A binder for this site on ribonuclease HI has to solve a mixed chemical problem. The surface joins a β-strand to a neighboring helix, and its greasy side chains lie among lysines, glutamates and small polar groups. Covering the former without stranding the latter away from water takes a close match in both shape and charge.

The target sequence is: MSKYIAYTDGGCQNTSVYGEGGSAYLIIHKREVVKTASKGFLYTTSNRMEMLAIISAVCSVPEGSDLIVYSDSKYAINVFSGIWKPKKNRDLIIKYNERVKTLSSVYFRWIKGHNGDKYNELVDSMCTNSINEIVQLHNLPNDRFKKVKVQLSFKFN

The starting binder is a nanobody: QVQLVESGGGPVEAGGSLRLSCAASGRTSNIFDMAWFRQAPGKEREFLSVLWLNVGITSIADSVKGRFTMSRDPAKITVYLQMNGLKPEDTAVYYCAAVRFNRYTDFRSPDGYNDWGQGTQVTVSS

Numbering runs sequentially along each chain, not by an antibody scheme. All structures and outcomes here are computed predictions, untested by experiment. Each round makes one or more substitutions in the running best.

The first round tries F107M in the binder's CDR3 loop, where the phenylalanine lies along the target strand at V33, V34, K35 and T36. Carrying F107M, the modelled complex appears less stable than the starting design. Methionine reaches only V34, which suggests that a thin, flexible chain covers this strand less well than a flat ring. F107 stays.

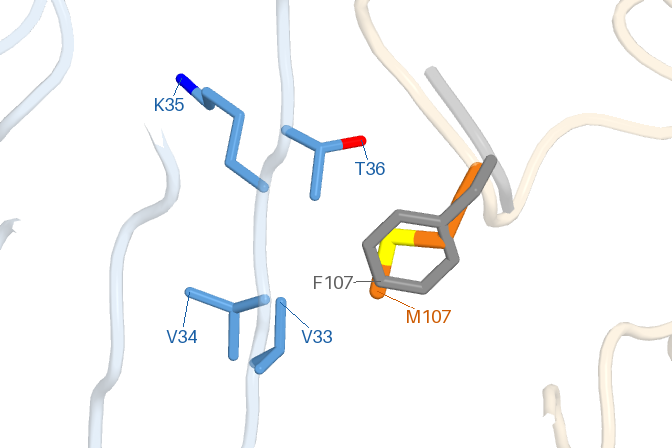
F107M beside target V33, V34, K35 and T36, with the old side chain in gray, the new one in orange and target residues in blue. Here and below, any dashes link polar atoms that lie close in one sampled model; only those that persist from model to model count as bonds in the text.

Next comes R103Y, also in CDR3, replacing an arginine that forms a salt bridge with target E133. R103Y is expected to weaken binding, and is dropped. Tyrosine rests against E133, while binder V55 loses its backbone hydrogen bond to target K118. The substitution probably keeps the burden of a large side chain without the compensating charge pair.

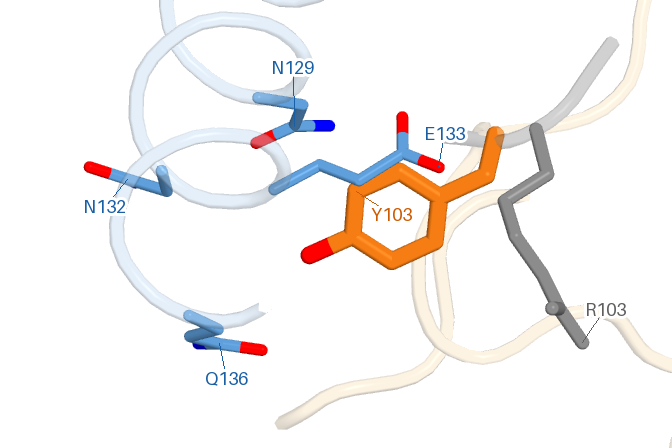
R103Y with target N129, N132, E133 and Q136.

Y104E changes the neighboring tyrosine, which sits against target T36 and M126. Following Y104E, the binder is predicted to hold the target more strongly, and it becomes the running best. Glutamate now lies against target K39. No salt bridge is evident, but a negative side chain plausibly suits the lysine's surroundings. Nearby CDR3 contacts also rearrange.

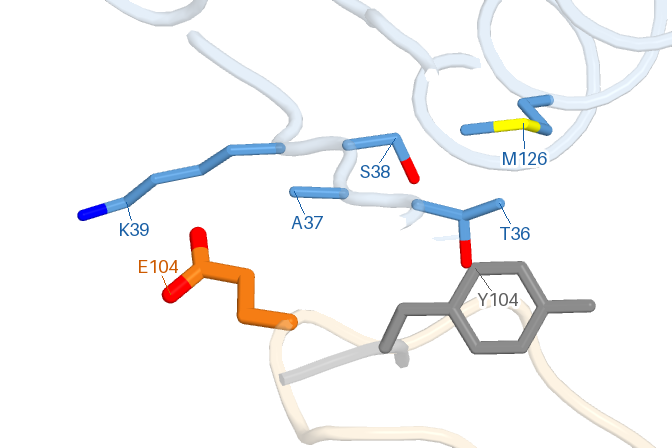
Y104E with target T36, A37, S38, K39 and M126.

Round four, F107D, puts a short acid in place of the ring covering target V33 through T36. Against the running best, its computed binding is far weaker, so it is discarded. The nanobody adopts a different pose, with the aspartate forming a salt bridge to target R90. That new bond seems a poor trade for the lost packing along the strand.

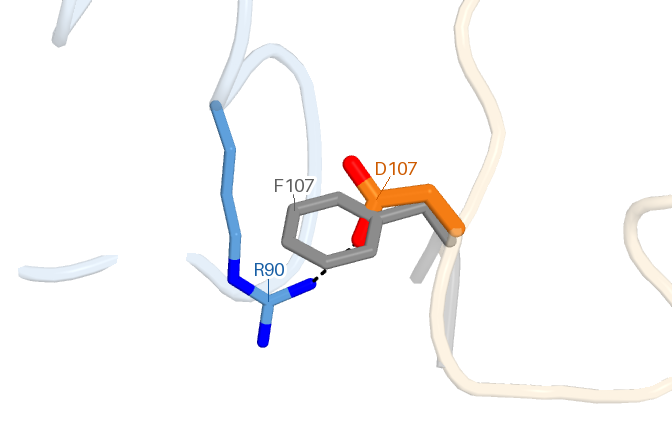
F107D and target R90, with the old binder laid onto the new pose.

N102G/E104Y alters two CDR3 positions. At this stage N102 hydrogen-bonds to target S38, leans on M126 and makes backbone hydrogen bonds to N129 and E133, while E104 touches target K39. With both substitutions, the predicted complex looks less stable than the running best, and neither is kept. Glycine only grazes the target helix, and tyrosine makes little contact with S38 or E133. Both positions lose interactions, so this round cannot divide the blame.

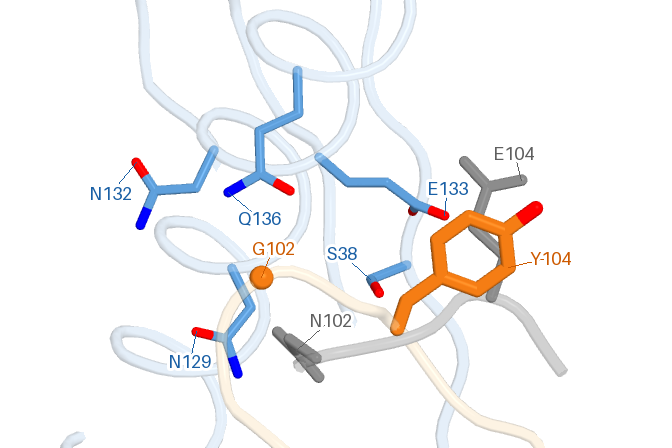
N102G/E104Y with target S38, N129, N132, E133 and Q136, the old binder laid onto the new pose.

F107L exchanges the ring on target V33 through T36 for a branched hydrocarbon. It is expected to weaken binding greatly, and phenylalanine remains. The variant cannot be placed reliably on the target, so there are no new contacts to interpret. Taken with the methionine result, it suggests that hydrophobicity alone is not enough here.

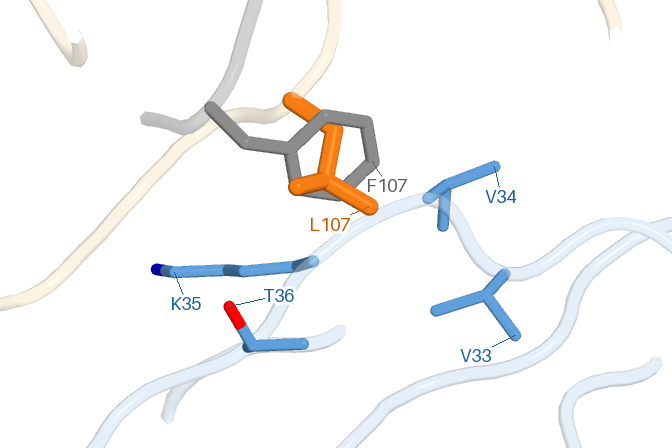
F107L with target V33, V34, K35 and T36.

Round seven tries N30S/R103G. N30, in CDR1, has no consistent contact with the target, and R103 by now only brushes target A37 and S38. After these substitutions, the binder is predicted to bind far more strongly, and both are carried forward. S30 still has no consistent partner, but G103 forms a backbone-to-backbone hydrogen bond with target S38, while binder N102 gives up its backbone bond to N129. Glycine's small size and flexibility may let the loop approach the strand, although this round does not separate the two changes.

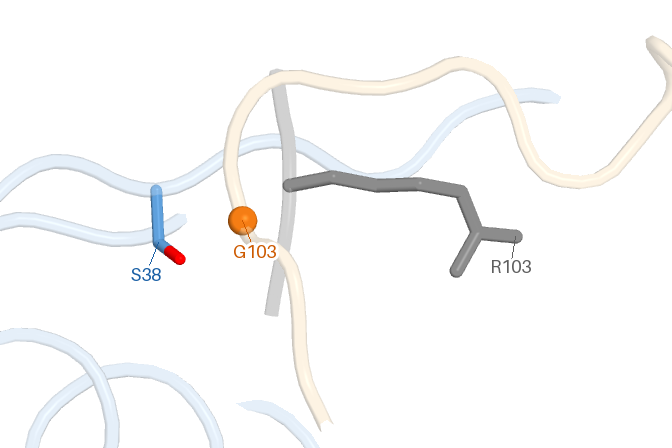
R103G with target S38.

F32Y/F107I changes two phenylalanines: F32 in CDR1, which touches target L122 and M126, and F107, on the target strand. Compared with the running best, modelled binding is much weaker, and the pair is set aside. Y32 keeps M126 and hydrogen-bonds to target S125, while I107 keeps V33, V34 and T36 but misses K35. Binder G103 also loses its bond to S38, and E104 its contact with K39. A disturbed CDR3 is a plausible cause, but either substitution could contribute.

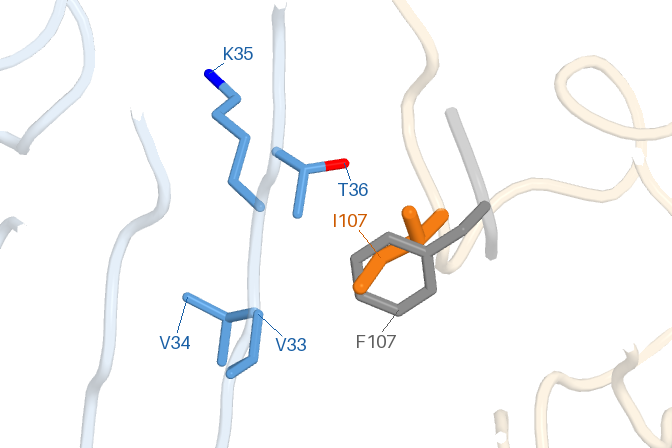
F107I with target V33, V34, K35 and T36.

In CDR2, S59R replaces a serine that hydrogen-bonds to the backbone of target V33. Carrying S59R, the computed complex appears far less stable than the running best, so serine stays. Arginine keeps that bond and adds a salt bridge to target E32, and binder F32 and F101 gain helix contacts. However, binder K65 no longer packs against E32, nor F107 against V33. The long side chain may be crowding its neighbors, though the contacts do not fully explain so large a loss.

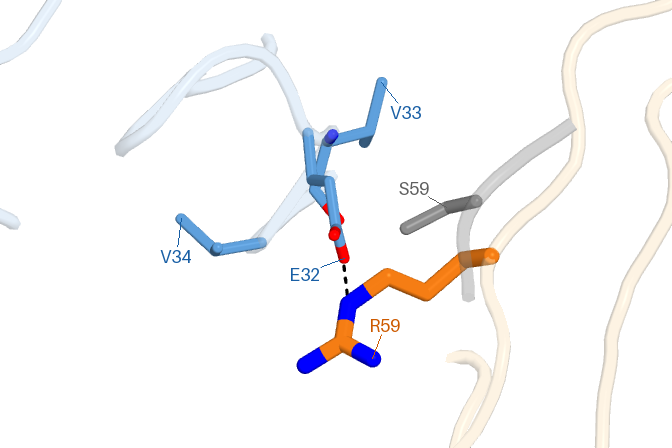
S59R with target E32, V33 and V34.

F101W enlarges a CDR3 ring that rests on the target helix at M126, N129 and E133. The substitution is expected to weaken binding and is not kept. Tryptophan retains N129 and E133 but trades M126 for S38. Exchanging a greasy partner for a small polar one probably suits the larger ring poorly.

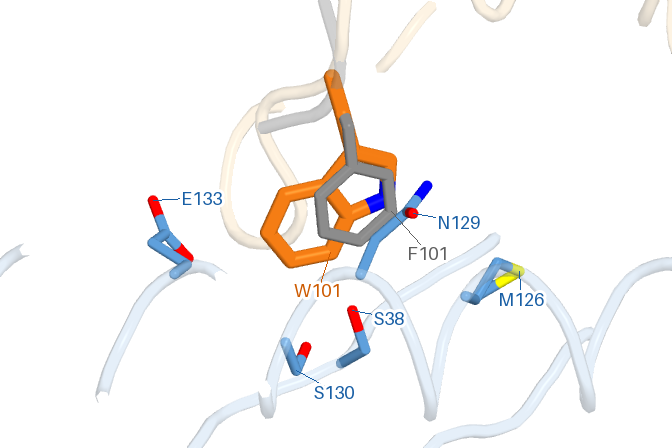
F101W with target S38, M126, N129, S130 and E133.

Round eleven tries E104Y alone, restoring tyrosine where glutamate meets target K39. Following E104Y, the binder's predicted hold is weaker, so glutamate remains. Tyrosine finds no lasting contact with the target. The same preference has now appeared in two different versions of the loop, supporting the idea that an acid suits the space beside K39.

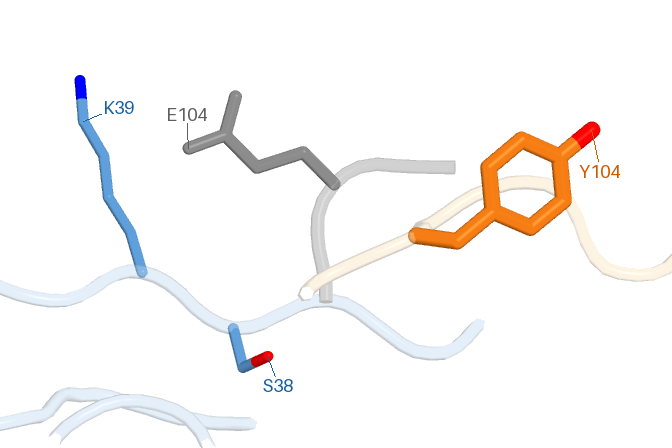
E104Y with target S38 and K39.

V55M lengthens a CDR2 side chain that nestles against target E121 and L122. Set against the running best, V55M is computed to bind far more weakly, and valine is retained. No dependable binding arrangement emerges, so contacts cannot explain the result. One possibility is that this spot accommodates a compact, branched residue but not a longer one.

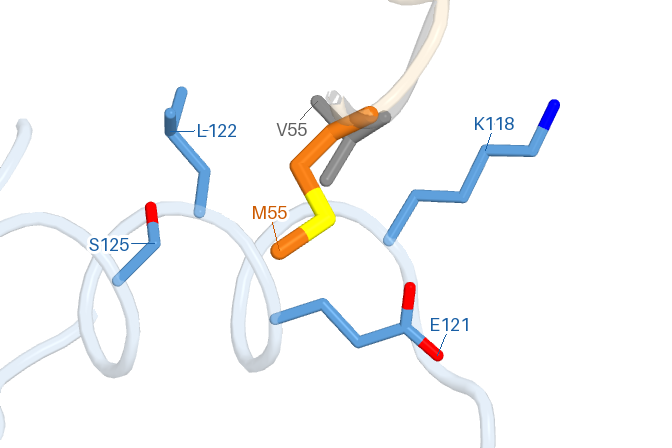
V55M with target K118, E121, L122 and S125, the variant laid onto the earlier design's pose.

Back in CDR3, N102R replaces an asparagine that now only skims target E133. With N102R, the modelled complex appears more stable, and this becomes the running best. R102 makes a backbone hydrogen bond to target N129, binder R100 gains another, and F32 now touches N129 too. The benefit seems to come from the loop settling against the helix, since the new arginine shows no salt bridge.

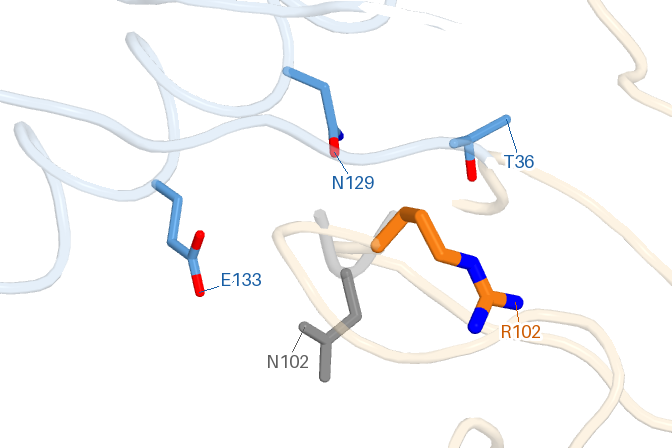
N102R with target T36, N129 and E133.

F107W offers a larger aromatic in place of the phenylalanine spanning target V33 through T36. It is expected to leave binding about as it is, so the running best keeps F107. Tryptophan covers the same stretch and adds a hydrogen bond to T36, while binder S59 loses one to target E32. Those changes may cancel, and a broad aromatic face appears to be what this position needs.

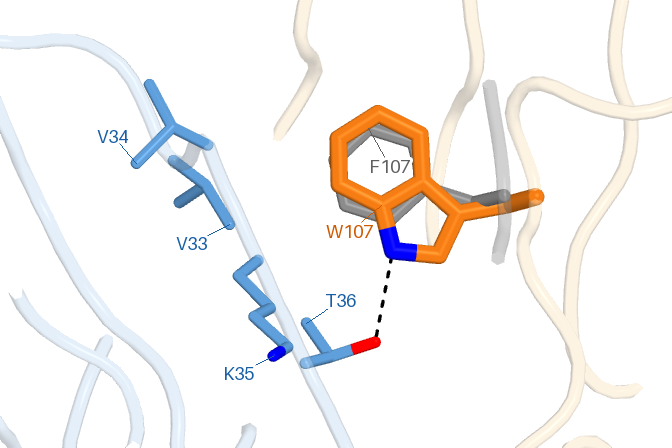
F107W with target V33, V34, K35 and T36.

G103R returns arginine to the position where glycine pairs with the backbone of target S38. Following G103R, the binder is predicted to bind far more weakly, and glycine stays. Arginine packs against target E133 and forms a salt bridge with it, while a backbone bond to S38 now comes from binder R102. Because S30 is unchanged, this isolates the value of glycine: its close approach to the strand seems worth more than the charge pair.

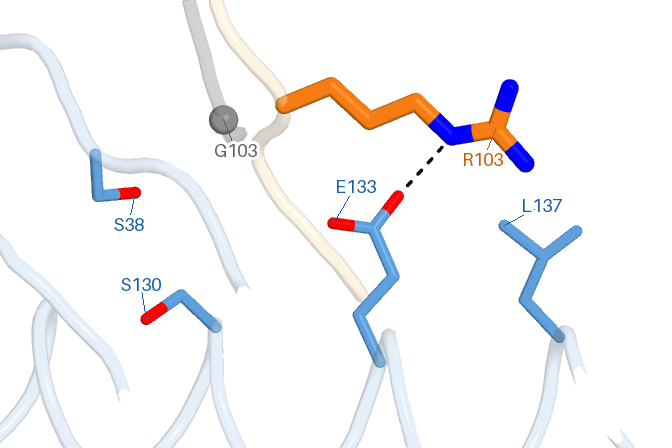
G103R with target S38, S130, E133 and L137.

The best design overall carries N30S/N102R/R103G/Y104E. It is predicted to bind far better than the starting nanobody, with a confidently modelled interface.

Its sequence is: QVQLVESGGGPVEAGGSLRLSCAASGRTSSIFDMAWFRQAPGKEREFLSVLWLNVGITSIADSVKGRFTMSRDPAKITVYLQMNGLKPEDTAVYYCAAVRFRGETDFRSPDGYNDWGQGTQVTVSS

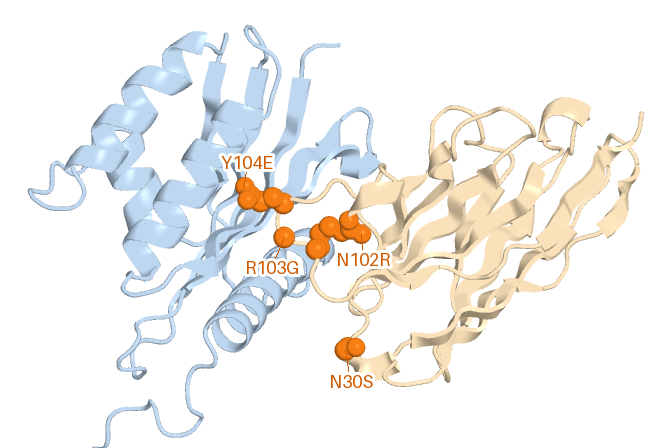
The final complex, with the target in pale blue, the binder in pale orange and the side chains that differ from the start as orange spheres.

Along the target strand, the predictions favor an aromatic residue at binder position 107, either phenylalanine or tryptophan, to cover V33 through T36. They favor glycine at 103, where the backbone meets target S38, and glutamate at 104 beside target K39. Near target E32, a small serine at 59 is preferred to arginine, with binder I60 supplying a backbone hydrogen bond and K65 a salt bridge.

Along the helix, they favor compact valine at 55, phenylalanine at 101 and arginine at 102, with the CDR3 backbone bonded to target N129. Binder F32, W52 and I57 cover the hydrophobic area around target L122 and M126, and N54 hydrogen-bonds to S125, though none of these is varied alone. S30 has no demonstrated role.

The predictions argue against nonaromatic residues at 107, bulky ones at 103, and the larger replacements tried at 55, 59 and 101. They also discourage chasing salt bridges, since those introduced at 59, 103 and 107 all accompany much weaker computed binding. This site appears to reward close packing and a backbone that can come near enough to hydrogen-bond.